# A helical minibinder against LolB

The starting design was a 74-residue helical minibinder, and the model found no convincing way to seat it on its target, the outer-membrane lipoprotein LolB from Sphaerotilaceae. All structures and outcomes here are model predictions, not experimental results.

Target sequence: MRVAALLLSLALAGCAQLPRAPVGDTAEAHLSGRLSVSVAGTVHNRGTGGAASFELFGDPQAGRLELTSPLGTLIARATWRPGMVSLQTPDGERRFDDLDSLTREMLGETVPVAALFDWLKARPWPAAPHQQTASGFEQLGWRIEPKLPALVATRVAEPVVTLRARLDEAP

Starting binder: PPPPSEALFDEFLRGYLSGSPEERRRVRDFYADIPEEVALRSMELAGIEYMSMEDRFAFIEFLREIRRRARRAQ

Co-folded model of the target and the binder:
């Protein structure tokens, strides 16, 4: 199951009664904007794509990522803290071992959500090595090209994944 | 239930073509910040069997208007 697929299927769900996020879960950091993801087709698969408004709260150890449709319907809410990673959708809640497992389920490909806190600030995530490039840096198998308030992140291995973000406000 | 790509376009068509002024504005603002190629890719994934030719033309014209507005704002 992919985020692009979930984004599209959940647009018509309406006002499903998703539980409120736990108090204090993500109050310290807040980044918001528009997010798009594109997964290139291969000889075996057609590919996929989608877009959502996003809100990212907290930090890599404890945080939340919320995706909403153009009309404001909650598409998905990923929540993580020590010992707990979960995904809430209108269809219910699922638990995961880690964020990589969650994004693989949501997107079909691992997306390093924990690194987004730094990438959206135009800097490498400290927890992993990086290499400088002419237009930014490479990290975790992704080419990161920040031109804030816009960001383009491309996973270069096939199938190519392109993540584009535009922040509502520059950090 | 329709595939995810088609559900998003149903929301676009309903919200933009038949929605309230607020809904139309939200749909317009949403797509104004999305690259045209991503929007077109989503339409391609929805496929012709799930979108009428009229709806596909309406979406393409909508994207063209978004681009025209962006050029004027430069």
């Amino acid at each position: 199951m992919r985020v692009a697929a979930l984004l599209l299927s959940l647009a018509l769900a309406g006002c499903a009664q998703l539980p409120r996020a736990p108090v204090g879960d993500t109050a310290e950091a807040h980044l918001s904007g528009r997010l798009s993801v594109s997964v290139a087709g291969t000889v075996h698969n057609r590919g996929t794509g989608g877009a959502a408004s996003f809100e990212l709260f907290g930090d890599p150890q404890a945080g939340r990522l919320e995706l909403t449709s153009p009309l404001g319907t909650l598409i998905a809410r990923a929540t993580w803290r020590p010992g707990m990673v979960s995904l809430q959708t209108p269809d219910g809640e699922r638990r995961f071992d880690d964020l990589d497992s969650l994004t693989r389920e949501m997107l079909g490909e691992t997306v390093p959500v924990a690194a987004l806190f730094d990438w959206l600030k135009a800097r490498p995530w400290p927890a992993a090595p990086h290499q400088q490039t002419a237009s930014g840096f490479e990290q975790l198998g992704w080419r990161i090209e920040p031109k804030l308030p816009a960001l383009v992140a491309t996973r270069v291995a096939e199938p190519v994944v392109t993540l584009r973000a535009r922040l509502d406000e520059a950090p | 239930p329709p595939p995810p790509s088609e559900a998003l376009f149903d929301e676009f068509l309903r919200g933009y073509l038949s929605g309230s002024p607020e809904e139309r504005r939200r749909v317009r603002d949403f797509y104004a910040d999305i690259p045209e190629e991503v929007a077109l890719r989503s339409m391609e994934l929805a496929g012709i069997e799930y979108m009428s030719m009229e709806d596909r033309f309406a979406f393409i014209e909508f994207l063209r208007e978004i681009r025209r507005r962006a050029r004027r704002a430069q």

Each variant was made from the best design so far, called the template, and compared with it. Edits always refer to binder residues.

## The binder's helices and the target's sheet

Pro4Ile/Leu45Gln/Ala46Gly was predicted to impair binding. Neither design had a reliable pose, so contacts could not explain the difference. Glutamine and glycine may have weakened helix 3 by removing hydrophobic bulk and adding flexibility.

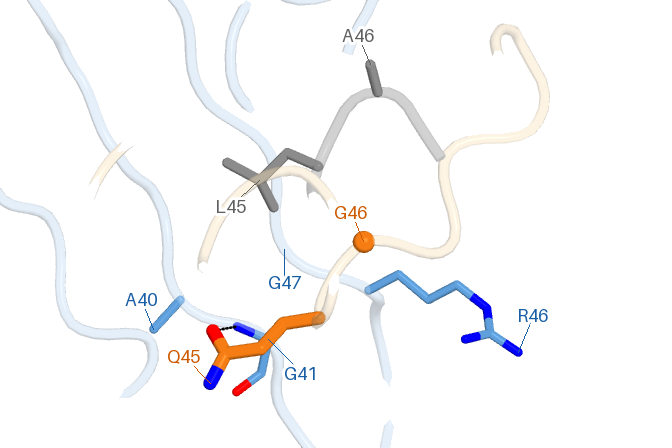
Leu45Gln/Ala46Gly near target Arg46 and Gly47, with the old binder laid onto the new pose, old side chains in gray, new ones in orange and target residues in blue. Throughout, dashed lines are the polar contacts of just the one model drawn; some don't hold up in repeat predictions, and the text doesn't count them.

With Ala7Ile/Val27Leu/Arg41Met, the predicted effect was strongly positive. A defined pose appeared: Ile7 in helix 1 lay against target Thr73 and Ile75, Leu27 in helix 2 met target Pro70 and Leu71, and Met41 in helix 3 covered target Gly47 and Thr48. Each helix had gained a nonpolar contact, which plausibly suited this largely uncharged surface, though no edit could be credited alone. This became the template.

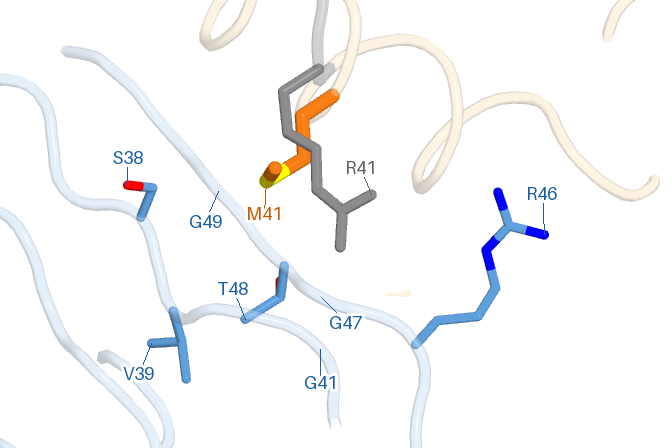
Arg41Met beside target Gly47, Thr48 and Gly49.

Pro4Ile/Asp55Gln was more likely to bind, by the model. Pro4 had touched only target Ile75, whereas Ile4 also reached Gly50 and Ala51, small strand residues that leave room for a branched side chain. Binder Ile34 picked up target Arg34, and binder Val38 picked up target Gly50. Position 55 in helix 4 made no lasting contact either way, so Ile4 was the likelier contributor. Both edits were kept.

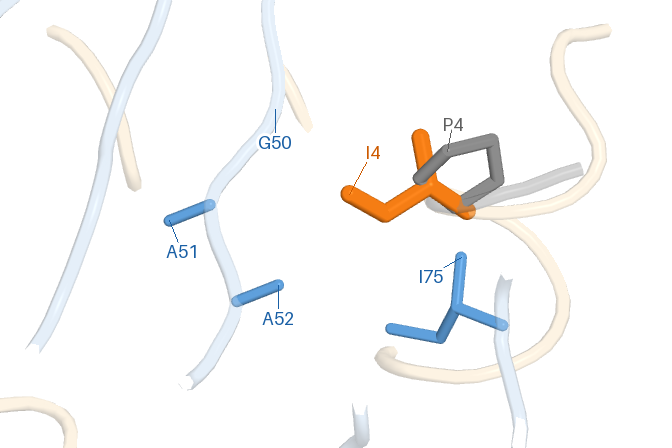
Pro4Ile among target Gly50, Ala51, Ala52 and Ile75.

Ile7Leu/Ile34Ala/Leu45Met had a negative predicted effect. Leu7 kept target Ile75 but lost Thr73, Ala34 in the loop after helix 2 fell short of target Arg34 and Ala51, and Met45 kept target Thr48 but lost Arg46. The pose moved, and binder Glu11 lost its hydrogen bond to the backbone of target Leu71. New contacts from helix 1, including a hydrogen bond from Ser5 to target Thr48, apparently did not compensate.

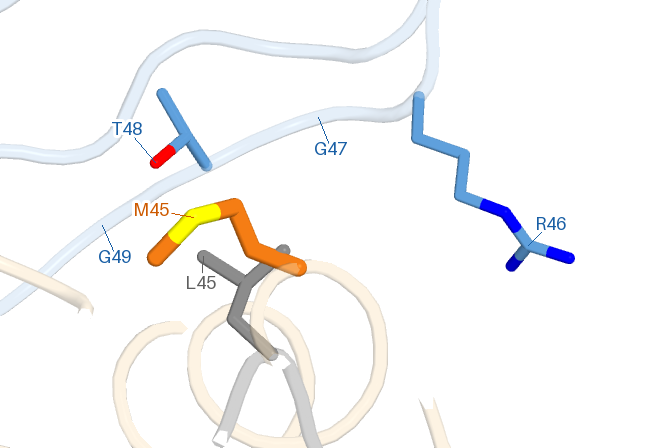
Leu45Met next to target Arg46, Gly47 and Thr48.

## Around the target's Ser69–Leu74 loop

Glu11Val/Arg26Tyr was predicted to impair binding severely, and the model could no longer place the binder. In the template, Glu11 of helix 1 hydrogen-bonded to target Ser69, Thr73 and the backbone of Leu71, while Arg26 of helix 2 rested on that leucine. Valine cannot make such side-chain bonds, so it probably left the loop's polar groups without a partner.

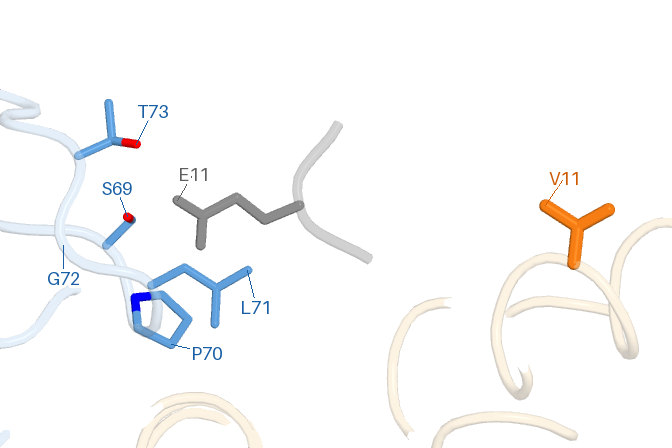
Glu11Val by target Ser69, Leu71 and Thr73, with the variant laid onto the earlier design's pose.

By the model, Arg26Tyr/Ile48Leu was less likely to bind. Tyr26 lay on target Leu71 as the arginine had, but loop residue Leu48 only grazed target Arg46, against which the isoleucine had packed. The contacts from binder Ile34 to target Arg34 and binder Val38 to target Gly50 also went. Because a pose survived with Tyr26, Val11 looked like the main cause of the preceding collapse.

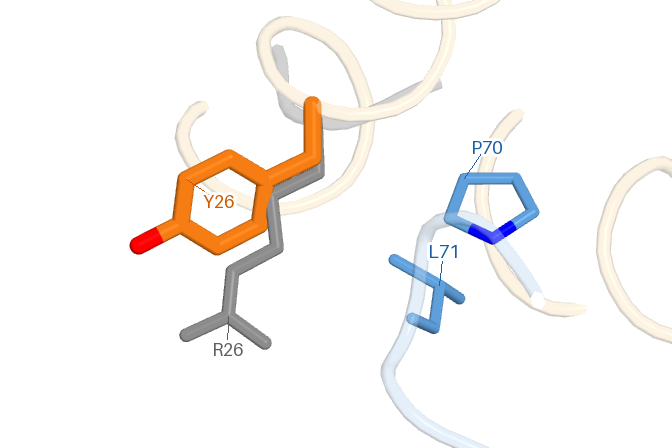
Arg26Tyr beside target Pro70 and Leu71.

For Phe30Thr/Asp33Met/Ile34Thr, the predicted effect was strongly negative, with no dependable pose. Phe30 in helix 2 had spanned target Arg34, Ala51, Ala52 and Pro70, linking sheet and loop. Binder Asp33 had formed salt bridges with target Arg34 and Arg166, and binder Ile34 had covered target Arg34 and Ala51. The variant removed nonpolar bulk and a complementary charge together, so their shares could not be separated.

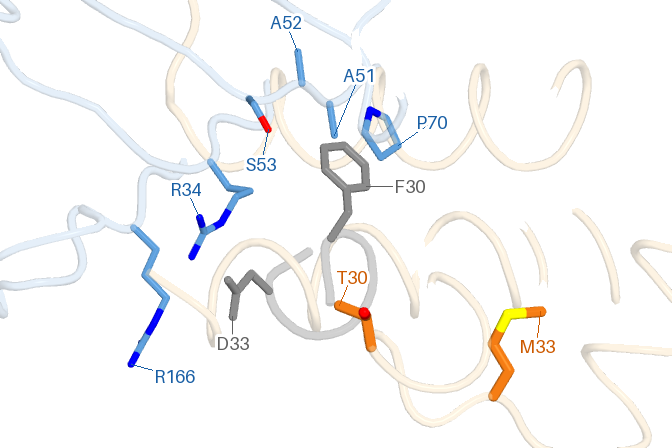
Phe30Thr/Asp33Met near target Arg34, Ala51, Pro70 and Arg166, with the variant laid onto the earlier design's pose.

Glu11Ser/Ser42Lys was far less likely to bind, by the model, and also lacked a settled pose. Serine can hydrogen-bond, but it is uncharged and may have been too short to replace Glu11 at target Ser69, Leu71 and Thr73. Ser42 in helix 3 had just brushed target Gly49, where a long, charged lysine could have been a further liability.

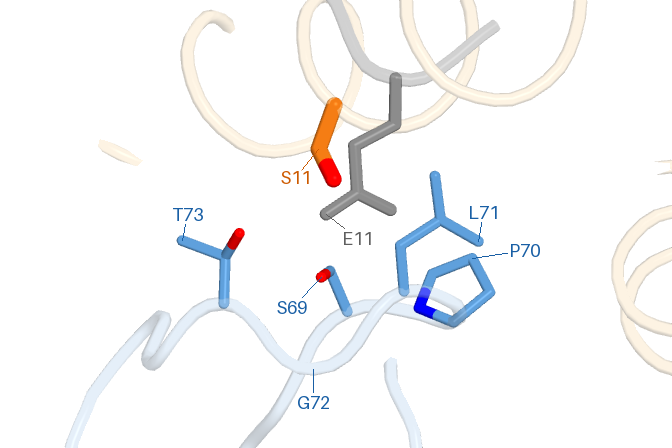
Glu11Ser by target Ser69, Leu71 and Thr73, with the variant laid onto the earlier design's pose.

## The start of helix 1 and the face of helix 3

Ile4Thr/Ser42Gly/Glu44Ser was predicted to impair binding. Thr4 held on to target Ile75 but gave up Gly50 and Ala51, as might be expected of a smaller, more polar residue. Gly42 stayed at the margin of target Gly49, and position 44 had no regular partner before or after, though both edits may have loosened helix 3. Binder Asp33 and Ile34 also lost their packing against target Arg34.

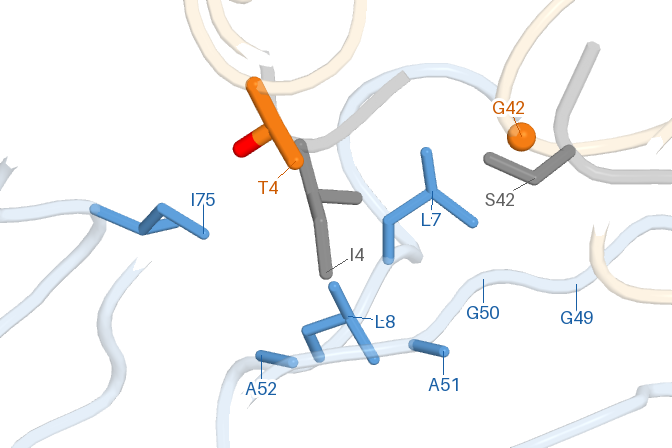
Ile4Thr/Ser42Gly near target Gly49, Gly50, Ala51 and Ile75.

Pro3Leu/Ser42Val was predicted to improve binding. Pro3 had made no persistent contact, whereas Leu3 reached target Pro90, extending the nonpolar face of helix 1 to another loop. Val42 only skimmed target Gly49 and Gly50. The leucine offered the clearer explanation, although it was not tested alone, and both edits entered the template.

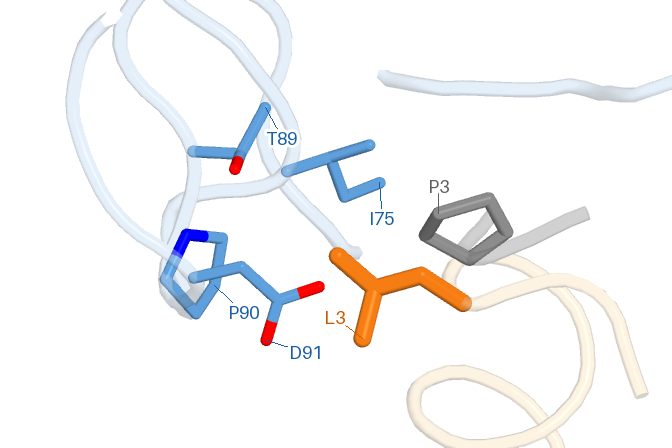
Pro3Leu near target Ile75, Pro90 and Asp91.

## The contacts around target Pro70 and Leu71

Arg14Val/Arg26Leu left predicted binding essentially unchanged. Neither residue at position 14 of helix 1 engaged the target consistently, and Leu26 leaned on target Leu71 much as Arg26 had. That contact seemed to need only a stretch of hydrocarbon, which either side chain supplies. The template was retained.

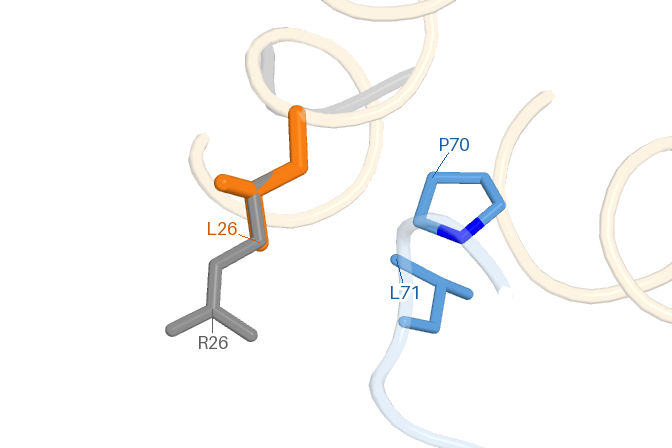
Arg26Leu beside target Pro70 and Leu71.

Phe30His alone had a large negative predicted effect. Histidine kept target Ala51 and Pro70 but lost Arg34 and Ala52. Binder Ile4 also lost target Ala51, while Met41 touched target Gly47. A smaller, more polar ring evidently substituted poorly, suggesting that the site needed phenylalanine's broad nonpolar face.

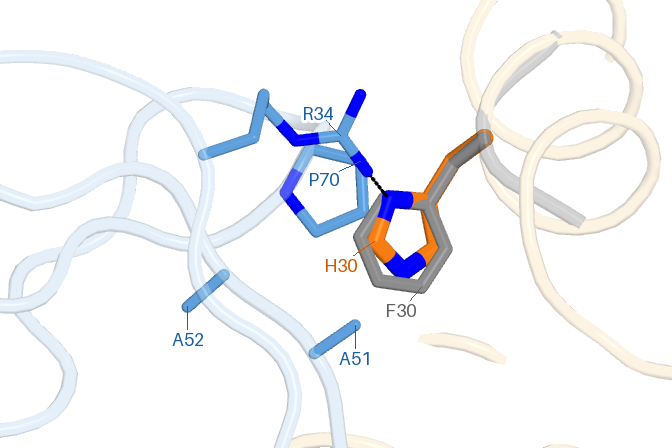
Phe30His among target Arg34, Ala51, Ala52 and Pro70, with the old binder laid onto the new pose.

Glu11Asp made the binder more likely to bind, by the model. Aspartate kept the hydrogen bonds to target Ser69 and the Leu71 backbone, dropped the one to Thr73, and packed against Pro70 as well as Leu71. Binder Leu8 gained target Ser69, although Ile4 lost target Ala51 and Leu27 lost target Leu71. The shorter side chain may have let helix 1 settle closer to the loop while preserving the carboxylate that valine and serine lacked. The edit was carried forward.

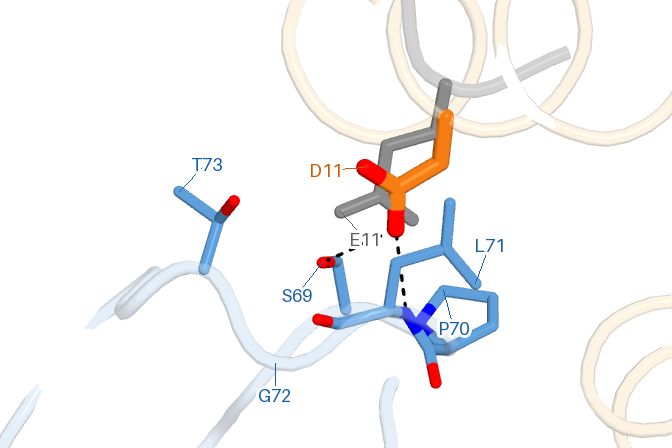
Glu11Asp against target Ser69, Pro70, Leu71 and Thr73.

## The rim and centre of the sheet contact

Glu37Leu was predicted to impair binding sharply. Glu37 in helix 3 had been in glancing contact with target Arg164, whereas Leu37 packed against target Gly50 and Ala51, and the pose shifted. Binder Leu27 regained target Leu71 and Glu36 met target Arg164, but Leu3 left target Pro90 and Asp33 lost its salt bridge to target Arg166. The added hydrophobic contact seemed to pull the binder out of a better arrangement.

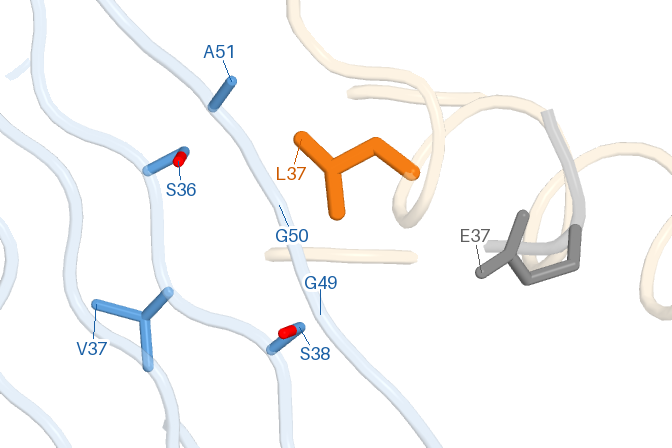
Glu37Leu near target Ser36, Gly50 and Ala51, with the old binder laid onto the new pose.

The predicted effect of Pro1Met/Pro2Arg was negative. Neither N-terminal proline had a stable contact. Met1 reached target Leu107, Arg2 found no partner, and binder Ile34 lost target Arg34. A contact from a probably mobile chain end may have been worth little.

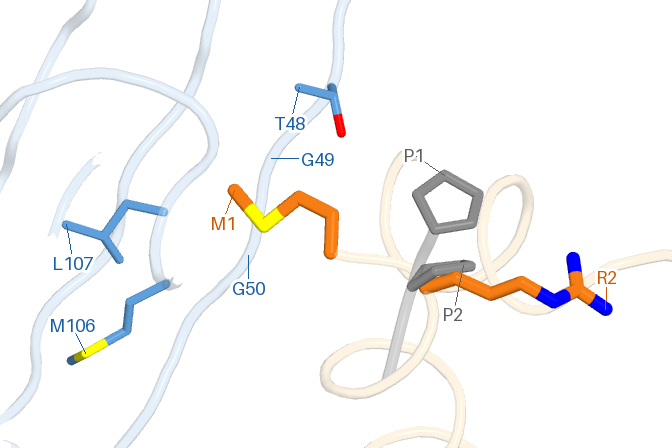
Pro1Met/Pro2Arg near target Met106 and Leu107, with the old binder laid onto the new pose.

Pro1Met/Leu63Ile was less likely to bind, by the model. Met1 again met target Leu107, binder Leu8 gained target Ala51, and Met41 gained target Gly49, so the contacts did not explain the result. Position 63 in helix 4 stayed off the interface, and any cost there may have come through the binder's own fold.

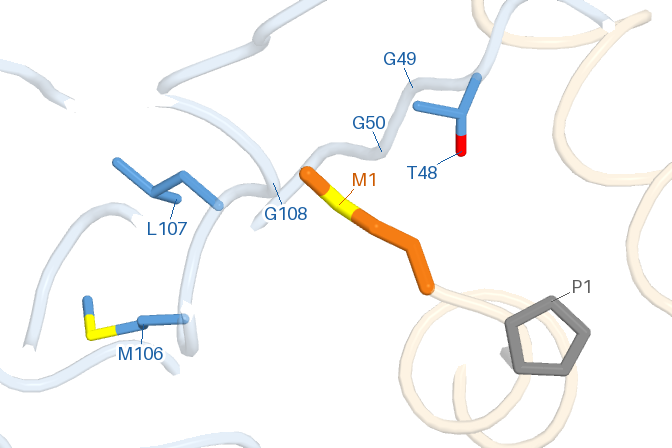
Pro1Met near target Met106 and Leu107, with the old binder laid onto the new pose.

Phe30Leu/Ile34Asp was predicted to impair binding greatly, leaving no trustworthy pose. Leucine lacks the flat ring that had spanned target Arg34, Ala51, Ala52 and Pro70. Aspartate might have seemed a good partner for target Arg34, but it replaced an isoleucine that packed against that residue and Ala51. Either loss could have been responsible.

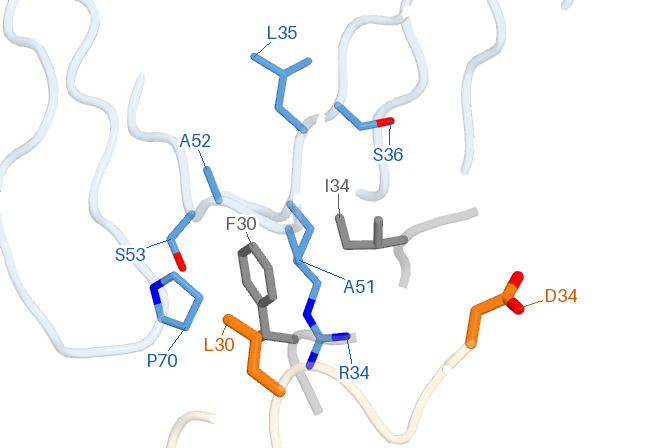
Phe30Leu/Ile34Asp among target Arg34, Ala51, Ala52 and Pro70.

## What LolB wants from a binder

The best design carried Pro3Leu/Pro4Ile/Ala7Ile/Glu11Asp/Val27Leu/Arg41Met/Ser42Val/Asp55Gln. By the model, it was far more likely to bind than the start, and its interface was confidently placed.

Final binder: PPLISEILFDDFLRGYLSGSPEERRRLRDFYADIPEEVALMVMELAGIEYMSMEQRFAFIEFLREIRRRARRAQ

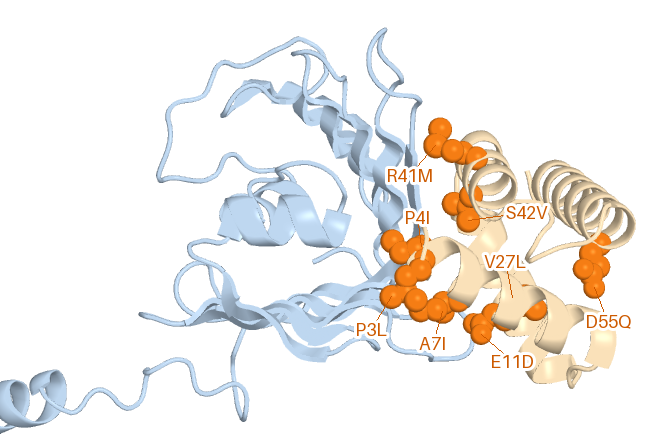
The whole final complex, with the target in pale blue, the binder in pale orange and side chains that differ from the start as orange spheres.

The predictions favored a broad nonpolar face spread over three helices. On helix 1, Leu3 met target Pro90, Ile4 and Ile7 met target Ile75, and Leu8 met target Pro70. On helix 2, Leu27 also touched Pro70, while Phe30 joined that loop to the sheet and was never replaced without a large predicted loss. Binder Ile34, Val38, Met41 and Leu45 continued the face across the target's strands, from Arg34 and Ala51 to Thr48.

Alongside this packing, the model favored well-placed carboxylates: one at binder position 11, preferably aspartate, for target Ser69 and the Leu71 backbone, and Asp33 for target Arg34 and Arg166, though the latter was never tested alone. Binder positions 14 and 26 appeared more tolerant.

The predictions argued against smaller or more polar residues at binder positions 4, 30 and 34, and against removing the acid at 11. They also disfavored leucine at 37 and the variants with methionine at 1, so extra hydrophobic contact was not enough in itself. It appeared to help where it reinforced the pose across the target's sheet and the Pro70 loop.